The target was the probable chemoreceptor glutamine deamidase CheD from Aquitalea, or possibly one domain of it. Its site consisted of a loop and two helical stretches, mixing charged side chains with leucines. All structures and binding effects described here were computed, not measured.

Target sequence: MPNIADKEIFLHPGEWAFEAGHVRISTLLGSCVAIVLWHPQLQLGGMCHYLLARRNGPSDTLSGRYGEEAMLLLLRAVLGCGRPLHEFQCHLLGGASVLAHPDGDHQHDVAGHNIEQARQMARQLGLQVQSESLGGCCPRLVVLDVQTGEVQVRLSQESELPALTTKRKKA

Starting nanobody (VHH): EVQLVESGGGLVQAGESLRLSCAASGSTGVILRMGWYRQPPGKQREGVAAIMIGGATQYAESVKGRFAISKANAKNTVYLQMNSLRPEDTAVYYCKVSTQVGNYWGQGTQVTVSS

A model of the two together, with the target as the first chain:
Amino acid sequence: MPNIADKEIFLHPGEWAFEAGHVRISTLLGSCVAIVLWHPQLQLGGMCHYLLARRNGPSDTLSGRYGEEAMLLLLRAVLGCGRPLHEFQCHLLGGASVLAHPDGDHQHDVAGHNIEQARQMARQLGLQVQSESLGGCCPRLVVLDVQTGEVQVRLSQESELPALTTKRKKA
Amino acid sequence: EVQLVESGGGLVQAGESLRLSCAASGSTGVILRMGWYRQPPGKQREGVAAIMIGGATQYAESVKGRFAISKANAKNTVYLQMNSLRPEDTAVYYCKVSTQVGNYWGQGTQVTVSS
Repeated sequence: MPNIADKEIFLHPGEWAFEAGHVRISTLLGSCVAIVLWHPQLQLGGMCHYLLARRNGPSDTLSGRYGEEAMLLLLRAVLGCGRPLHEFQCHLLGGASVLAHPDGDHQHDVAGHNIEQARQMARQLGLQVQSESLGGCCPRLVVLDVQTGEVQVRLSQESELPALTTKRKKA
Repeated sequence: EVQLVESGGGLVQAGESLRLSCAASGSTGVILRMGWYRQPPGKQREGVAAIMIGGATQYAESVKGRFAISKANAKNTVYLQMNSLRPEDTAVYYCKVSTQVGNYWGQGTQVTVSS
């Protein structure tokens, strides 16, 4: 058997991946939410990173930027492996918010809608939610080790976030 | 191969109701999403309603409160109950089914609402 080299995938908003083997999938979450589905016996799984809970009305294509559609895209891969959904472990992560501006900024509504969408989908699909790291005011760096199923979550500190200045922070 | 057959269209007066149905047949596999789209005369096709594998529904703003989507999983059939029809609902209505392997469209059924 050929030795598969380590593979690292960083998900930008709207992206998703489903993998097996020596792969790490990571993402950075502000108000966005990531959903992880991982199969402990097959040691495979994936993650999606969505920005908004849903869009107005149905579209004839699926976009991973919307929670409902991101879940459908991830489920396509999950169900394609031939195992029932209840065998997968689920993790829900993200949805950080900041204080609303006095002029009616809806930033809090976005994070809250994303969190509720993730929880609603997990309930509706009967997912085995192993852990949640949702809400709060701090962005998260999330890493799924696909081989082991370990999900590492670091609540970001100033040194791990892009600065408002030109100085870059450690990822 | 997946085939979709729509039915239930027709000519009705404003304020009346119609129920559309769409039966999926063939090698469907797992159906992830079923929905209805419409193409009004001289306009682009637009989404009307969709229902997801988990049961969640989605509606275009123009039909919320008047239209209801539902499904019968045992029959691989999706329904669109259209109440309080208006002349602007006049269109060819298309069924769409998304499975784990592809997207499939029905042939369309005409709905005409007279004032």

Numbering runs sequentially along each chain, and every swap is in the nanobody.

Gly54Thr/Gln58Asp/Gln100Asn/Asn103Asp gave a far better predicted binder than the start and became the reference, the design to build on and beat. In CDR2, Thr54 settled against target Gln124 and Leu125, while Asp58 formed a salt bridge with target Arg54 despite nearby Glu68. In CDR3, Asn100 leaned on target Arg76 and Leu79, and Asp103 paired with that arginine. Matching charges plausibly helped, though no swap was isolated.

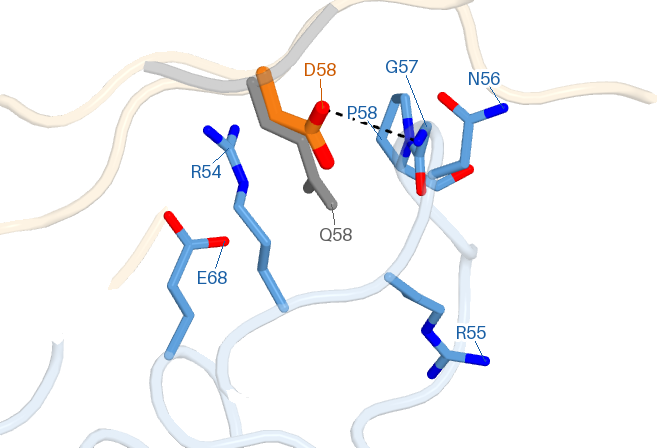
Gln58Asp near target Arg54, Gly57 and Glu68, with the old side chain gray, the new one orange and target residues blue. Throughout, dashed lines are the polar contacts of just the one model drawn; the description keeps to bonds found in a majority of the models.

With Thr57Leu/Ser98Phe, the modelled interaction got stronger, and this candidate became the reference. Binder position 57 lost its backbone hydrogen bond to target Arg54, but Phe98 in CDR3 reached target Leu62, whereas serine had only grazed Arg76. Covering a leucine with an aromatic ring may explain the gain.

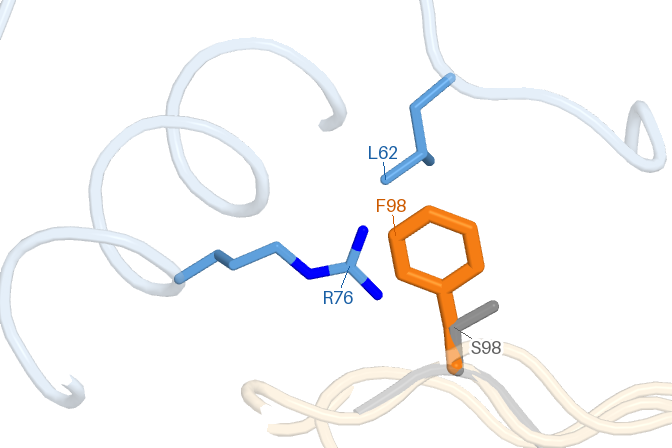
Ser98Phe with target Leu62 and Arg76.

Arg33Met/Phe98Ser weakened the modelled interaction. Arg33 in CDR1 had hydrogen-bonded to the target backbone at Ser59 and Thr61 and rested on Leu72. Methionine, whose side chain cannot donate such bonds, hardly reached that leucine, and Ser98 gave up target Leu62. Either loss could have mattered.

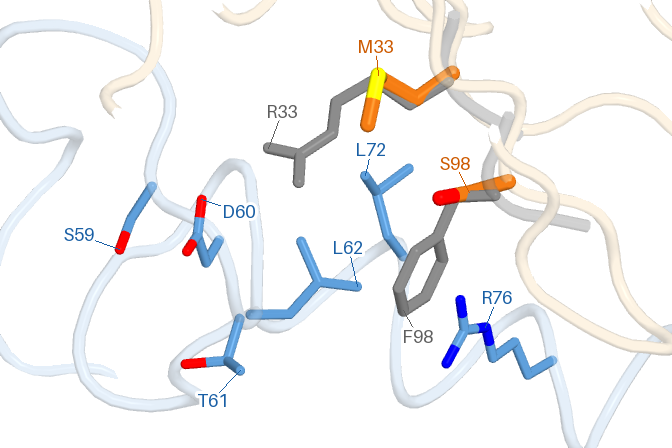
Arg33Met/Phe98Ser with target Ser59, Thr61, Leu62 and Leu72.

Arg33Lys/Thr99Val/Asn100Asp/Gly102Glu left predicted binding about level, so the reference stayed. Lys33 kept the contacts with target Ser59 and Leu72, suggesting that the Thr61 bond was dispensable. Val99 still bonded to target Arg76 through its backbone, Asp100 retained target Leu79, and Glu102 remained peripheral.

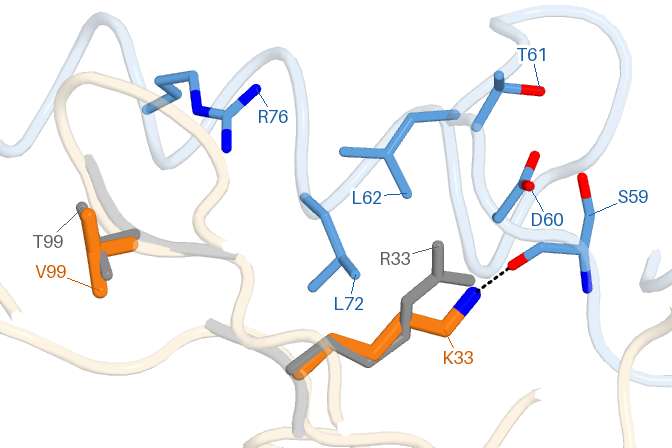
Arg33Lys/Thr99Val with target Ser59, Leu72 and Arg76.

Ala56Asp/Phe98Met/Asn100Tyr/Gly102Lys was a poorer predicted binder. Met98 and Tyr100 both found additional target contacts, and Asp56 in CDR2 hydrogen-bonded to target Gln124. However, Asp56 also sat near target Glu68, so repulsion, or losing the Phe98 ring, may have outweighed those additions.

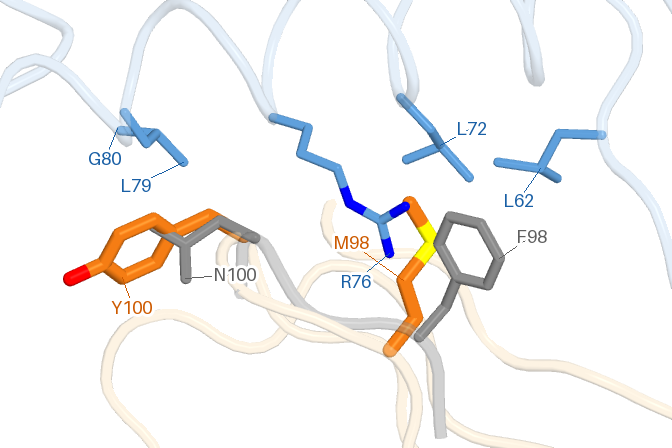
Phe98Met/Asn100Tyr with target Leu62, Arg76 and Leu79.

Asp58Ser/Asn100Asp made little difference to the modelled interaction and was not kept. Ser58 stayed against target Pro58, giving up Gly57 but removing a like charge near Glu68, and Asp100 held on to target Leu79. Asp58 no longer showed its salt bridge in the reference, which may explain why it was replaceable.

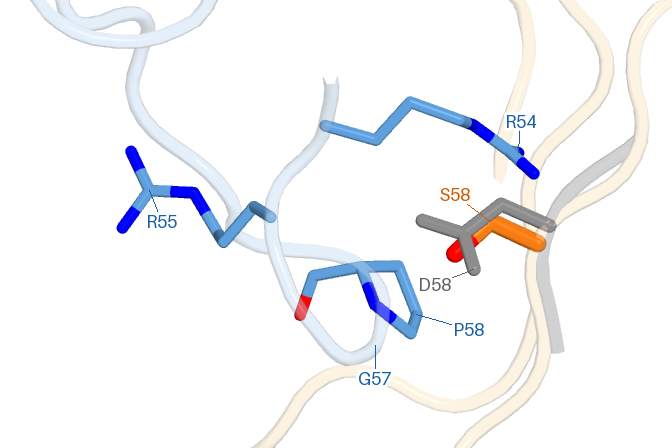
Asp58Ser with target Arg54, Gly57 and Pro58.

After Thr54Ile/Phe98Asp/Asn100Phe/Gly102Leu, the modelled interaction got weaker. Ile54 traded target Gln124 for Glu68 and Met121, and Phe100 traded target Arg76 for Gly80. Asp98 abandoned target Leu62, a plausible cost because a carboxylate is ill suited to covering leucine.

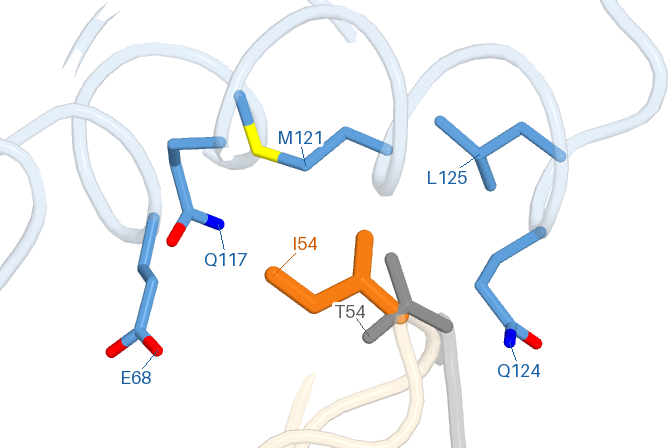
Thr54Ile with target Glu68, Met121, Gln124 and Leu125.

The CDR2 pair Ala50Ile/Met52Ile roughly tied the reference in predicted binding and was set aside. Ile50 reached target Pro58 more fully than alanine had, and Ile52 lay against target Glu68 as methionine had. The extra packing brought no evident benefit.

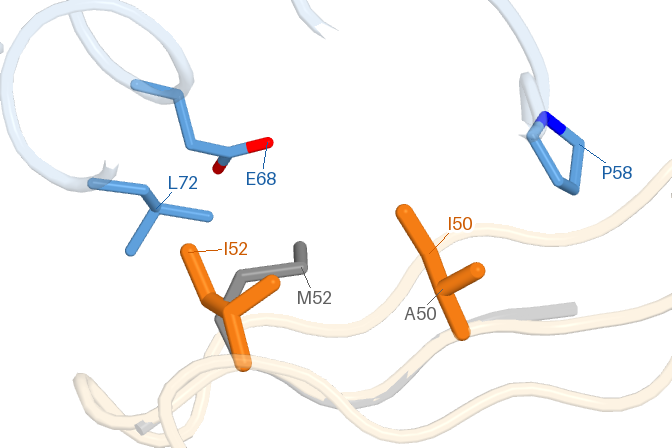
Ala50Ile/Met52Ile with target Pro58, Glu68 and Leu72.

Val30Tyr/Arg33Ile/Lys96Arg/Asp103Thr produced a far poorer predicted binder. This candidate could not be placed reliably on the target, so its contacts were unknown. The replaced residues had touched target Leu79 and Leu72, bonded to the loop backbone from Ser59 to Thr61, and paired with Arg76. Disturbing them together was probably too much.

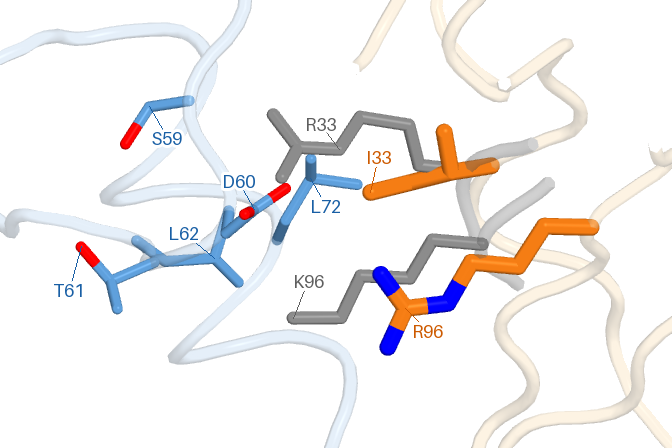
Arg33Ile/Lys96Arg with target Ser59, Asp60, Thr61 and Leu72.

Asn100Pro/Gly102Glu made the modelled interaction weaker. Pro100 kept target Leu79 but lost Arg76, which binder position 102 only brushed before and after. Asp100 had lost the same contact harmlessly, even alongside Glu102, so the contacts did not explain this result. Proline may have constrained CDR3 unfavorably.

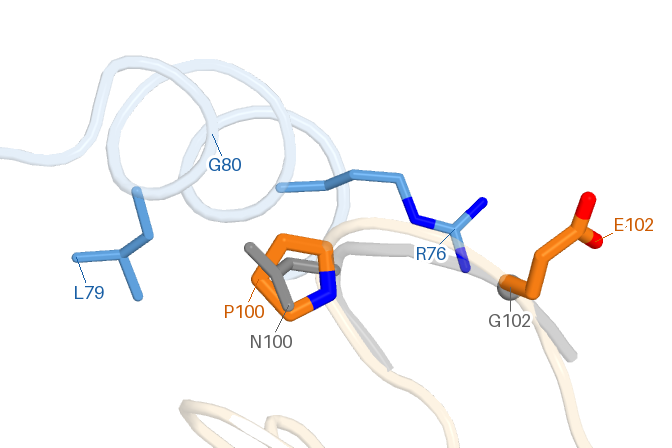
Asn100Pro/Gly102Glu with target Arg76, Leu79 and Gly80.

The candidate carrying Leu32Lys/Asn100Lys was a poorer predicted binder. Leu32 in CDR1 had nestled among target Leu72, Leu75 and Arg76, whereas lysine found no stable partner, and neighboring binder residues Val30 and Arg33 lost contacts too. Lys100 retained only target Leu79. Positive charges probably suited this patch of leucines and arginine badly.

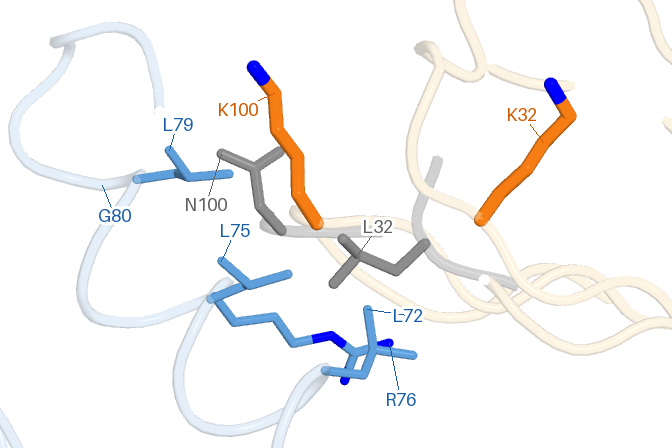
Leu32Lys/Asn100Lys with target Leu72, Leu75, Arg76 and Leu79.

Arg33His/Tyr59Phe/Phe98Ile/Asp103Ser left the modelled interaction far weaker. His33 and Ile98 still touched target Leu72 and Leu62, respectively, and Phe59 stayed marginal. The main losses looked polar: His33 made no bonds to the target loop, and target Arg76 lost both its salt bridge and its bond to binder Thr99.

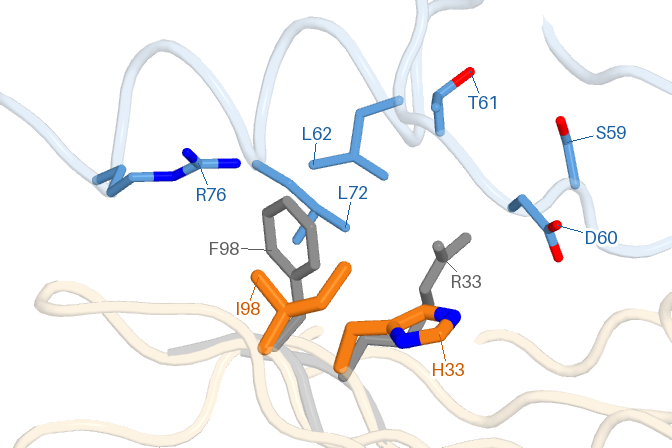
Arg33His/Phe98Ile with target Ser59, Thr61, Leu62 and Leu72.

Ile53Arg/Thr54Val/Phe98Tyr/Asp103Ser was a much poorer predicted binder. Arg53 and Val54 both met target Leu125, and Tyr98 kept target Leu62 while hydrogen-bonding to Arg76. Yet that arginine again lost its links to binder positions 99 and 103, and the tyrosine apparently could not compensate.

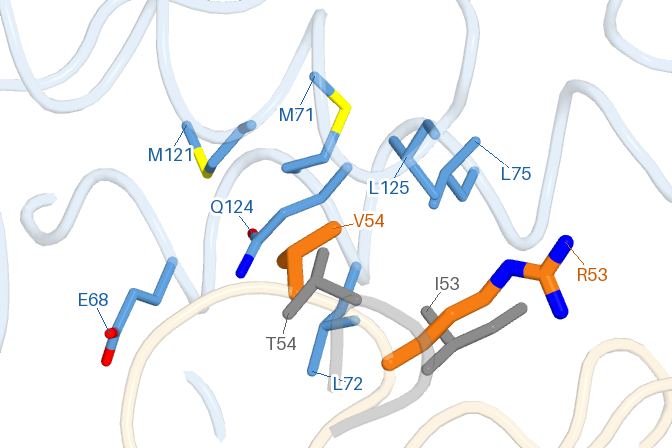
Ile53Arg/Thr54Val with target Met71, Met121 and Leu125.

With Leu32Phe/Thr54Ile/Phe98Pro/Asp103Tyr, the modelled interaction became far weaker. The nanobody shifted, carrying Phe32 toward target Met121 and Leu125, and Ile54 to target Gln120. Pro98 scarcely reached target Leu62, and Tyr103 lay on the target loop instead of pairing with Arg76. The rearrangement made individual blame impossible.

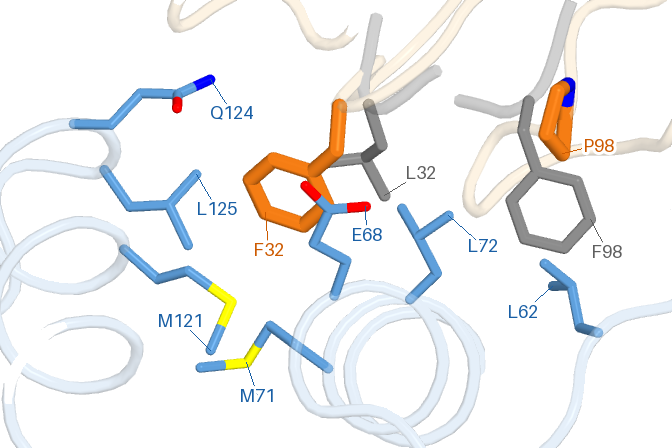
Leu32Phe/Phe98Pro near target Leu62, Leu72 and Met121, with the old binder laid onto the new pose.

Ile53Val/Thr54Ser/Tyr59Leu/Asn100Ser yielded a poorer predicted binder. Ser54 preserved the contacts with target Gln124 and Leu125, while Val53 and Leu59 stayed at the fringe. Ser100 largely withdrew from target Arg76 and Leu79, hinting that it was too small, although the contacts offered little else to go on.

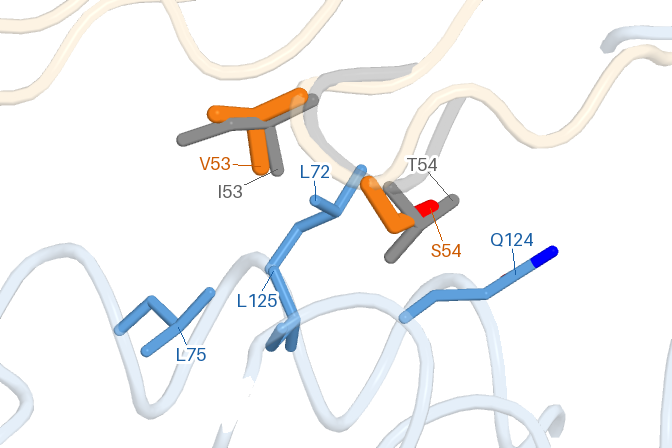
Ile53Val/Thr54Ser with target Leu72, Leu75, Gln124 and Leu125.

Arg33Lys/Met52Tyr/Gly55Asn/Asn100Asp strengthened the modelled interaction and became the reference. Tyr52 spanned target Glu68 and Leu72, where methionine had met only Glu68, and Asn55 skimmed target Gln124. Binder Thr54 left Gln124 to hydrogen-bond with target Glu68 and touch Met121. Since Lys33 and Asp100 had appeared in neutral candidates, the CDR2 swaps were the likelier source of the gain, perhaps through tyrosine's broader surface.

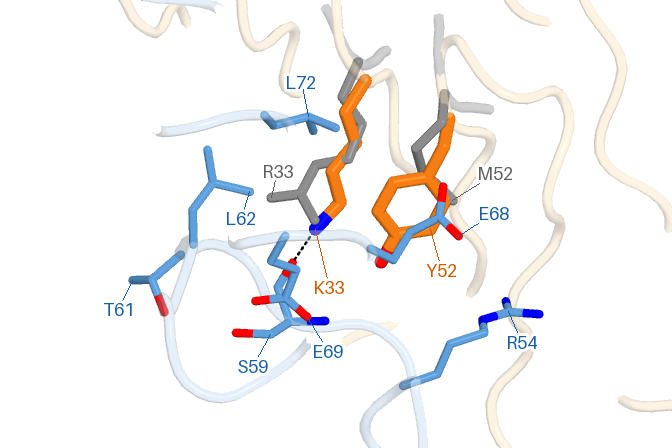
Arg33Lys/Met52Tyr with target Ser59, Glu68 and Leu72.

That candidate was the best overall, a far better predicted binder than the start, with a confidently modelled interface. It carried Arg33Lys/Met52Tyr/Gly54Thr/Gly55Asn/Thr57Leu/Gln58Asp/Ser98Phe/Gln100Asp/Asn103Asp.

Final sequence: EVQLVESGGGLVQAGESLRLSCAASGSTGVILKMGWYRQPPGKQREGVAAIYITNALDYAESVKGRFAISKANAKNTVYLQMNSLRPEDTAVYYCKVFTDVGDYWGQGTQVTVSS

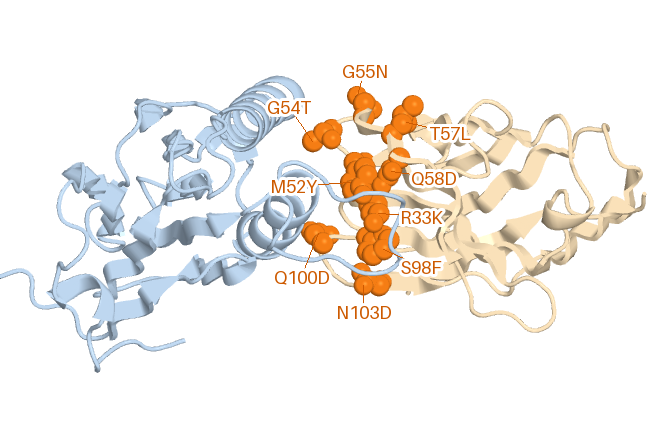
The final complex, with the target pale blue, the binder pale orange and side chains that differ from the start as orange spheres.

Taken together, the predictions favored aspartate at binder position 103, facing target Arg76. Every candidate that replaced it fared far worse, though always with other swaps present. They also favored arginine or lysine at 33 to hydrogen-bond with the target loop's backbone, alongside binder Tyr37 and Lys96.

For the target's leucines, the preferred binder residues were Leu32 against Leu72 and Leu75, Phe98 against Leu62, and Tyr52 and Thr54 across Leu72, Leu125 and nearby Glu68. Asparagine or aspartate suited binder position 100, while 50 and 58 seemed more forgiving. The combinations to avoid included those with lysine at 32, proline at 100, an acid at 56, or a side chain at 33 that let go of the target loop.